Mutating a nanobody against a mycobacterial helix-turn-helix protein

The target is an HTH araC/xylS-type domain-containing protein from an unclassified Mycobacterium, possibly just one domain of it. The site is a largely helical surface with adjoining loops.

Target sequence: MAAALAYTKEHLDSVTSEEVSRAVAVSERTLRRLFAETIGISWRTYLLHARMLRAMALLAGPEQSVQATATAVGFENLSSFTRCFSQFCGQTPSAYRARAREEL

Starting nanobody sequence: QVQLQESGGGSVQAGGSLKLSCAASGRTFNIAAMGWFRQAPGQDREFVATISIVGTTDYADSVKGRFTISRDNAKNTGYLQMNSLKPEDTAVYYCAAALFVYSRDRSNYQYWGQGTQVTVSS

Structure prediction before any mutation:
């Protein structure tokens, strides 16, 4: 399980459950079962959660645009990223970035 | 799995104050929202307050100005400060956690505590 979480976090921008399964030498069915039993959420939910946390870190850093952040965490379009981020944080990516930059 | 444990409930007179706590444990991830819901006898569970991972808050109109929600992400603990309590605030208060969505909608909360009783006497 720890290896599956680590692999997922290292490859956030493009990773699939098939890639994780191969990397940790289990079937996709076994991976789904382990996530349900051990973590209590699906791998896809875990991936989205990890992407949002990475996006928060990138937006708080210097010189990172909202669109570049969306791409870096594996979103193909800005509107989908903005919706997911806003649902996760309760603020738009732009509002969050502006708030984080006030401490410069 | 995330386990939630409420504390701080009890009985107070109208105008009094209580502070509820909710400790999250188990395989915790950073939680998108920690919320409080309440259920009076014979009624549906209703939204009270929620706070996002970045501190954005939302309150039901009936408690706004009297209740303050907060969270300590390092301790995975949420708090509800309840001031100027009224008999209509009498209910079982439930802590809830939403892993992914900051929302006032209870269907977005995956994990729930067992509830703590708050009783406000006139």
């Amino acid at each position: 399980m720890a290896a599956a979480l680590a692999y997922t976090k290292e490859h956030l921008d493009s990773v699939t459950s098939e890639e994780v399964s191969r990397a940790v030498a289990v079937s996709e069915r076994t991976l789904r079962r382990l996530f349900a039993e051990t973590i209590g959420i699906s791998w896809r939910t875990y991936l989205l959660h990890a992407r949002m946390l990475r996006a928060m870190a990138l937006l708080a850093g210097p010189e990172q645009s909202v669109q570049a952040t969306a791409t870096a965490v594996g979103f193909e379009n800005l509107s989908s990223f903005t919706r997911c981020f806003s649902q996760f944080c309760g603020q738009t990516p732009s509002a969050y970035r502006a708030r984080a930059r006030e401490e410069l | 799995q995330v386990q939630l444990q409420e504390s701080g409930g009890g009985s107070v007179q109208a105008g009094g104050s209580l502070k509820l706590s909710c400790a999250a444990s188990g395989r915790t991830f950073n939680i998108a929202a920690m919320g409080w819901f309440r259920q009076a006898p014979g009624q549906d569970r209703e939204f009270v307050a929620t706070i996002s991972i970045v501190g954005t808050t939302d309150y039901a109109d009936s408690v706004k100005g009297r209740f303050t929600i907060s969270r300590d992400n390092a301790k995975n603990t949420g708090y509800l400060q309840m001031n100027s309590l009224k008999p209509e605030d009498t209910a079982v208060y439930y802590c809830a956690a939403a892993l992914f969505v900051y929302s006032r909608d209870r269907s977005n909360y995956q994990y729930w505590g067992q509830g703590t009783q708050v009783t406000v006497s006139s």

All structures and outcomes here are computed predictions, and none was measured. Residues are numbered sequentially along each chain, without an antibody numbering scheme.

At the start, the binder's CDR1 loop lies against target Ile39, Tyr46, His49, Leu53 and Phe88. CDR2 covers the region around target Cys89, while CDR3 reaches target Ile41, Leu48, Gln87 and Gly90. Each mutant is made from the best design so far, the incumbent, and compared with it.

What follows from mutating Val54 to Gln in CDR2, where valine rests against target Cys89, Gln91 and Tyr96 and its backbone hydrogen bonds to Arg99? The mutant ranks worse and is dropped. It has no reliable pose, so it is only an inference that a longer, polar side chain fits poorly here.

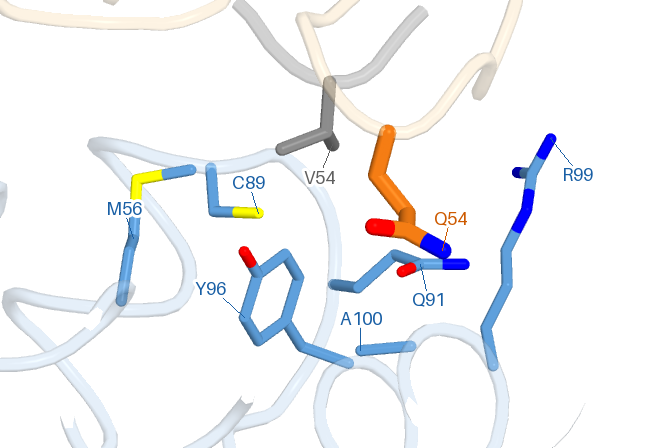
Binder Val54 (gray) to Gln (orange), with target residues in blue, including Cys89, Gln91, Tyr96 and Arg99. In every panel, a dashed line is a polar contact in that particular model; the text counts only contacts that most of the models share.

What about Val54 to Ala, replacing the same valine beside target Cys89, Gln91 and Tyr96? Predicted affinity rises, and this becomes the incumbent. Alanine still meets Cys89 and Tyr96, while binder Thr56 gains contact with target Gly90 and a hydrogen bond to the Cys89 backbone. The smaller side chain probably lets CDR2 settle closer.

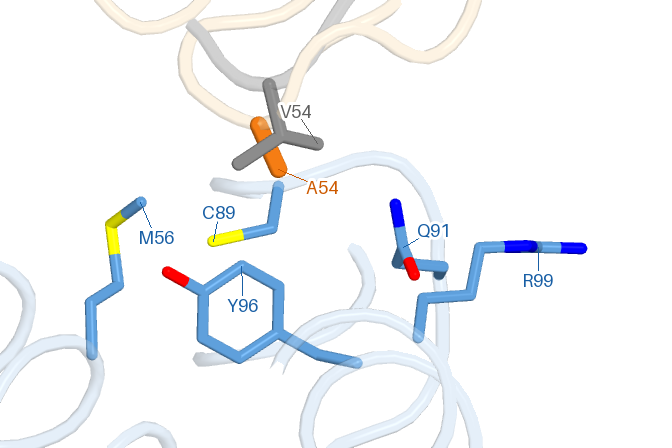
Binder Val54 to Ala, near target Cys89, Gln91 and Tyr96.

How do Ala54 to Val and, in CDR3, Leu99 to Ser fare together? The alanine touches target Cys89 and Tyr96, and the leucine's backbone hydrogen bonds to target His49. The pair ranks far worse and gives no dependable pose. Valine has already ranked below alanine, and losing leucine's nonpolar bulk may add to the cost, though serine is not tested alone.

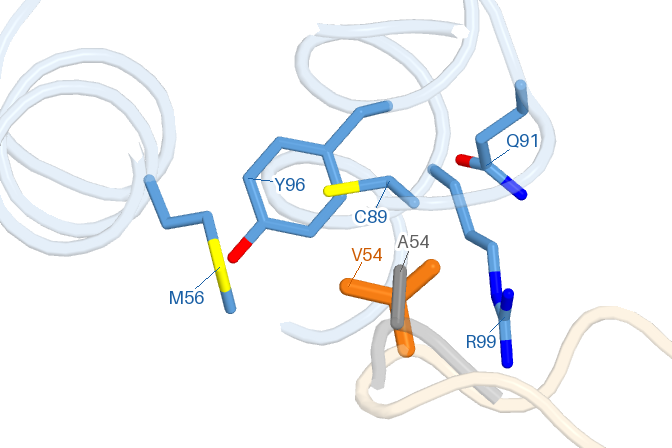
Binder Ala54 to Val, near target Cys89, Gln91 and Tyr96.

What does Ala32 to Arg do in CDR1, where the methyl group sits against target Phe88? It is predicted to weaken binding greatly, so alanine stays. No trustworthy pose emerges, but a long, charged side chain plausibly lacks both room and water against this hydrophobic patch.

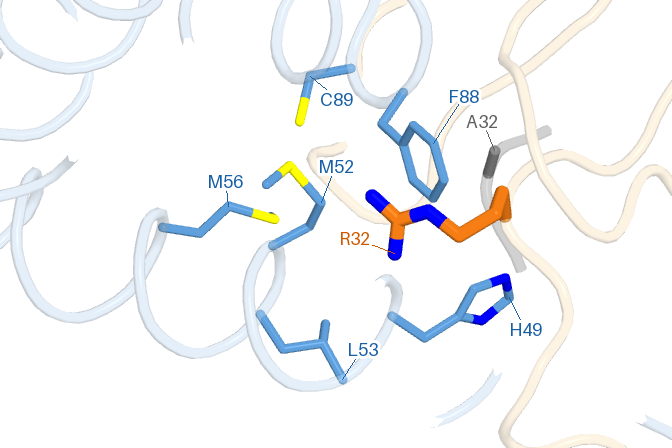
Binder Ala32 to Arg, near target Met52, Leu53, Met56 and Phe88.

What if Phe29 to Asp accompanies Ala32 to Lys? In CDR1, the phenylalanine lies on target Ile39 and Ile41, and the alanine on Phe88. The predicted effect is strongly negative, and neither mutation is kept. The pose is uncertain; both mutations bring charge to nonpolar contacts, so either or both could be responsible.

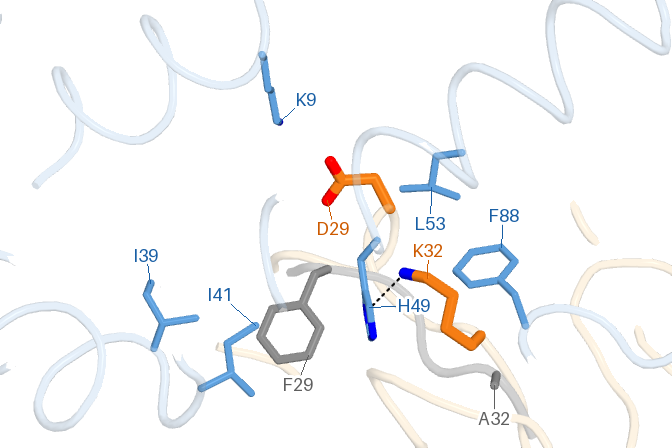
Binder Phe29 to Asp and Ala32 to Lys, near target Ile39, Ile41 and Phe88.

How does Phe29 to Met compare, exchanging the ring on target Ile39 and Ile41 for a flexible chain? It ranks about the same, and the incumbent stands. Methionine keeps Ile41 and trades Ile39 for His49, apparently an even exchange.

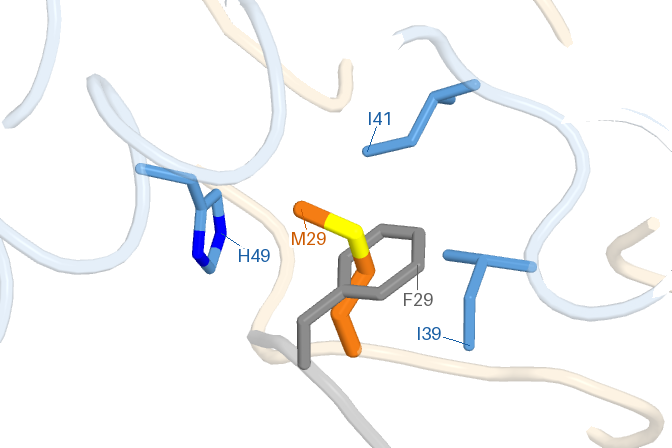
Binder Phe29 to Met, near target Ile39, Ile41 and His49.

What comes of pairing Asn30 to Gln in CDR1 with Thr56 to Val in CDR2? The asparagine touches target Leu53; the threonine touches target Gly90 and hydrogen bonds to Gln91 and the Cys89 backbone. The pair is predicted to improve binding, and both mutations are carried forward.

Gln30 keeps Leu53, and its backbone hydrogen bonds to target His49. Val56 gives up threonine's hydrogen bonds but lies against Gly90 and Gln91. Bonds that compete with water can be worth little, so nonpolar contact may compensate, although neither mutation can be credited alone.

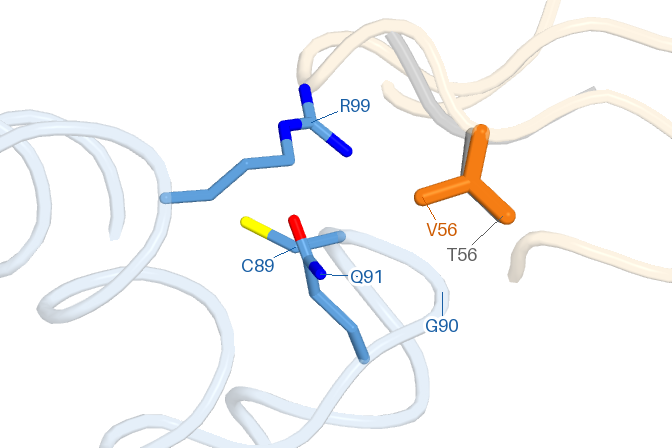
Binder Thr56 to Val, near target Cys89, Gly90 and Gln91.

What is the effect of Leu99 to Tyr, now that the leucine only grazes target Ile41, His49 and Phe88? The mutant ranks better and becomes the incumbent. Tyrosine rests against target Ile41, Thr45 and His49, and neighbouring binder Phe100 gains contact with target Cys84. The broad ring seems to fill space that leucine leaves open.

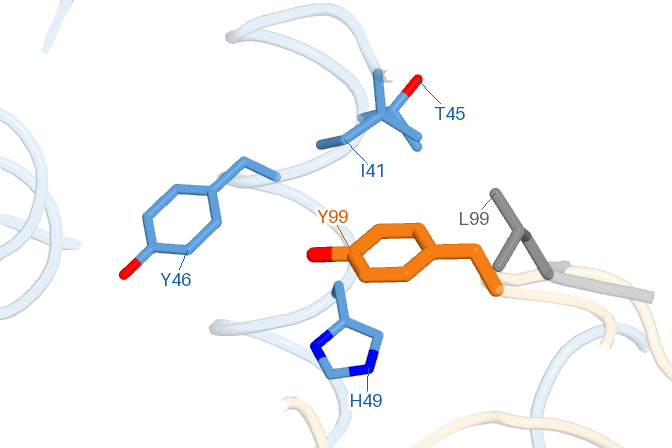
Binder Leu99 to Tyr, near target Ile41, Thr45 and His49.

How does the design respond to Tyr99 to Arg, replacing that ring on target Ile41, Thr45 and His49? Predicted affinity falls sharply, and tyrosine stays. Arginine keeps Ile41 and hydrogen bonds to the target's Gly40 backbone, but loses the other two contacts. Binder Gln30 also loses its bond to His49, and binder Ile53 its contact with Cys89. The new hydrogen bond apparently cannot repay a poorer fit across the interface.

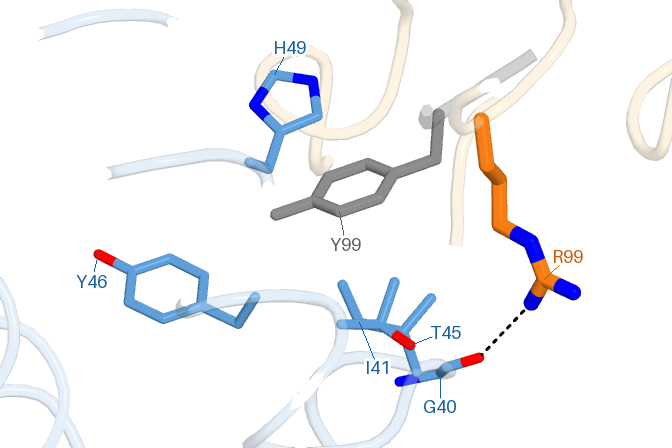
Binder Tyr99 to Arg, near target Gly40, Ile41 and His49.

What happens when Phe29 to Met comes with Ala33 to Pro in CDR1? The phenylalanine now just brushes target Ile39, and the alanine has no lasting target contact. The predicted effect is positive, and both mutations are kept.

Met29 nestles against target Ile41, Tyr46 and His49, while binder Tyr99 loses target Thr45. Pro33 makes no steady contact either. Since methionine alone is neutral in an earlier background, proline may help by restraining the backbone, or the intervening mutations may have made methionine more useful. This mutant cannot separate those explanations.

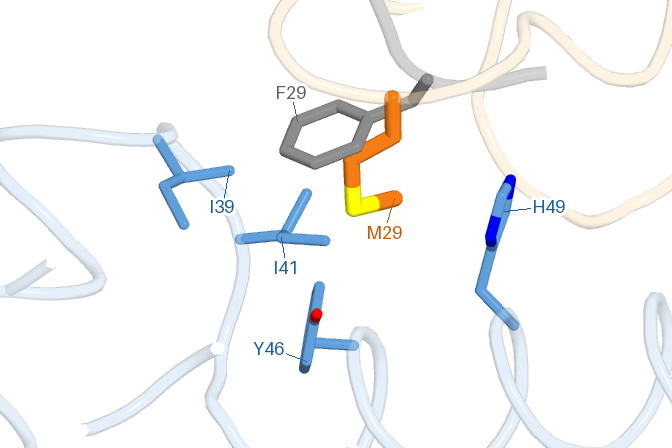
Binder Phe29 to Met, near target Ile39, Ile41, Tyr46 and His49.

What does Phe100 to Leu do in CDR3, where the ring touches target Leu48, His49, Met52, Cys84 and Phe88? Predicted affinity is about unchanged, and phenylalanine remains. Leucine keeps Leu48 and His49, adds Thr45 and loses the rest. The contacts do not readily explain the tie, though it suggests that an aromatic ring is optional here.

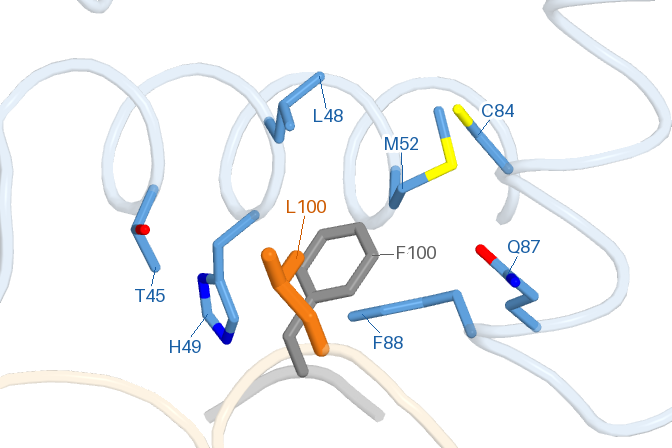
Binder Phe100 to Leu, near target Thr45, Leu48, His49 and Phe88.

And Val101 to Asn, at a CDR3 position that lightly touches target Gln87? The predicted effect is roughly neutral, so valine stays. Asparagine makes the same glancing contact, which suggests that neither side chain contributes much.

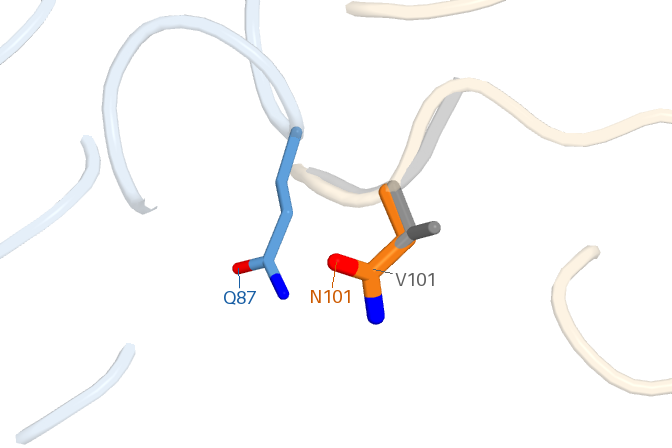
Binder Val101 to Asn, near target Gln87.

How do Met29 to Tyr and Tyr99 to His fare together? Both old residues touch target Ile41 and His49, and the methionine also meets Tyr46. The pair is predicted to impair binding and is dropped.

Tyr29 contacts only target Ile39, and His99 only Ile41. Binder Arg27 and Gln30 gain hydrogen bonds to the backbones of target Thr38 and Ile39, respectively, but Gln30 loses its bond to His49 and binder Ile53 leaves Cys89. CDR1 appears to shift away from His49, with each mutation's share unresolved.

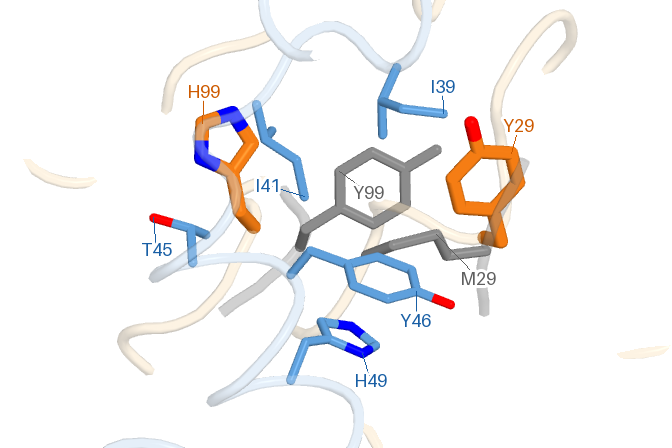
Binder Met29 to Tyr and Tyr99 to His, near target Ile39, Ile41 and His49.

What follows from Ser52 to Phe in CDR2, where serine touches target Cys89 and hydrogen bonds to its backbone? The mutant ranks far worse, and serine stays. Phenylalanine meets Cys89 and Gly90 but has no hydroxyl for that bond. Binder Tyr102 also loses its backbone pairing with target Gln87 and its contact with Gly90, so the ring may be wedging CDR3 away.

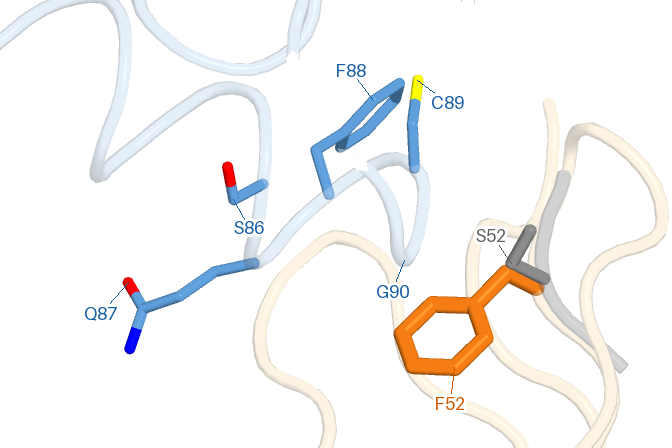
Binder Ser52 to Phe, near target Gln87, Cys89 and Gly90.

What does Met29 to Tyr do alone, given methionine's contacts with target Ile41, Tyr46 and His49? It is predicted to weaken binding, and methionine is retained. Tyrosine keeps Tyr46 but reaches target Leu5 and Ile39 in place of Ile41 and His49. Its rigid ring probably cannot follow methionine's path, which may also explain part of the earlier result with His99.

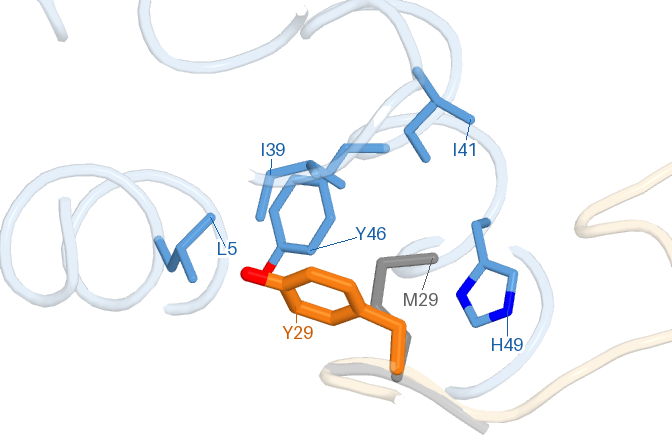
Binder Met29 to Tyr, near target Leu5, Ile39, Ile41, Tyr46 and His49.

What about Ser52 to Asp, replacing the hydroxyl bonded to the target's Cys89 backbone with a carboxylate? Predicted affinity falls steeply, and the incumbent stands. No reliable pose is available, but aspartate cannot donate a hydrogen bond as the hydroxyl can, and burying its charge would likely be costly.

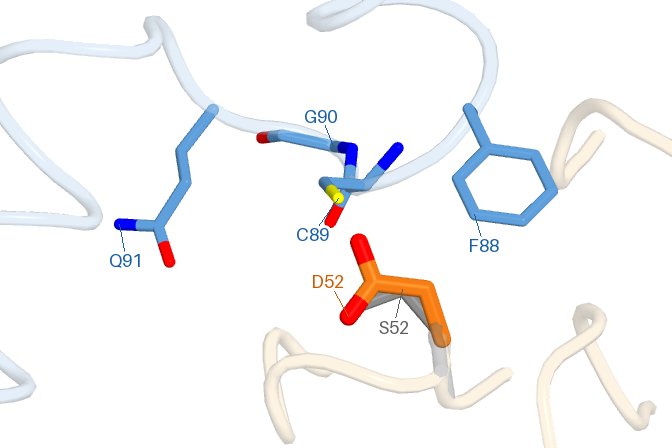
Binder Ser52 to Asp, laid onto the earlier design's pose near target Phe88, Cys89, Gly90 and Gln91.

The best design overall carries Phe29 to Met, Asn30 to Gln, Ala33 to Pro, Val54 to Ala, Thr56 to Val and Leu99 to Tyr. It ranks far better than the start, and its interface is predicted with confidence.

Final nanobody sequence: QVQLQESGGGSVQAGGSLKLSCAASGRTMQIAPMGWFRQAPGQDREFVATISIAGVTDYADSVKGRFTISRDNAKNTGYLQMNSLKPEDTAVYYCAAAYFVYSRDRSNYQYWGQGTQVTVSS

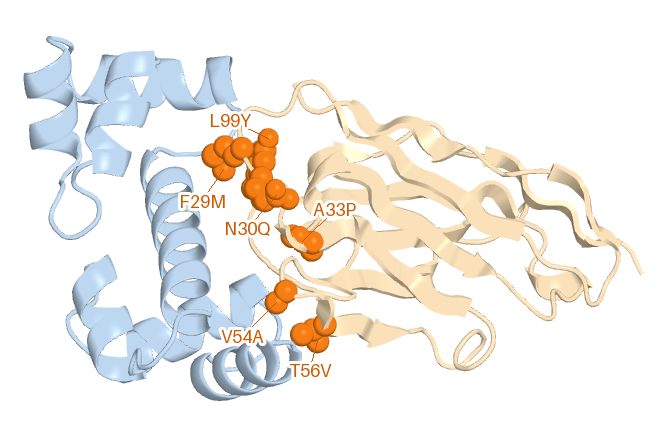
The whole final complex, with the target pale blue, the binder pale orange and side chains that differ from the start as orange spheres.

Around target Ile41 and His49, the predictions favor uncharged side chains that fit closely: flexible methionine at binder position 29 and tyrosine at 99. Position 100 accepts either phenylalanine or leucine against target Leu48. Around target Phe88 and Cys89, they favor small binder residues: alanine at 32 and 54, and a hydrogen-bonding serine at 52.

Binder Gln30, Pro33 and Val56 are supported only as members of pairs. Binder Ile53, on target Met56, Phe88 and Cys89, and binder Tyr102, paired with the Gln87 backbone, also carry the modelled interface, though neither is varied. The predictions argue against charge at binder positions 32, 52 and 99, added bulk at 52 and 54, and tyrosine at 29.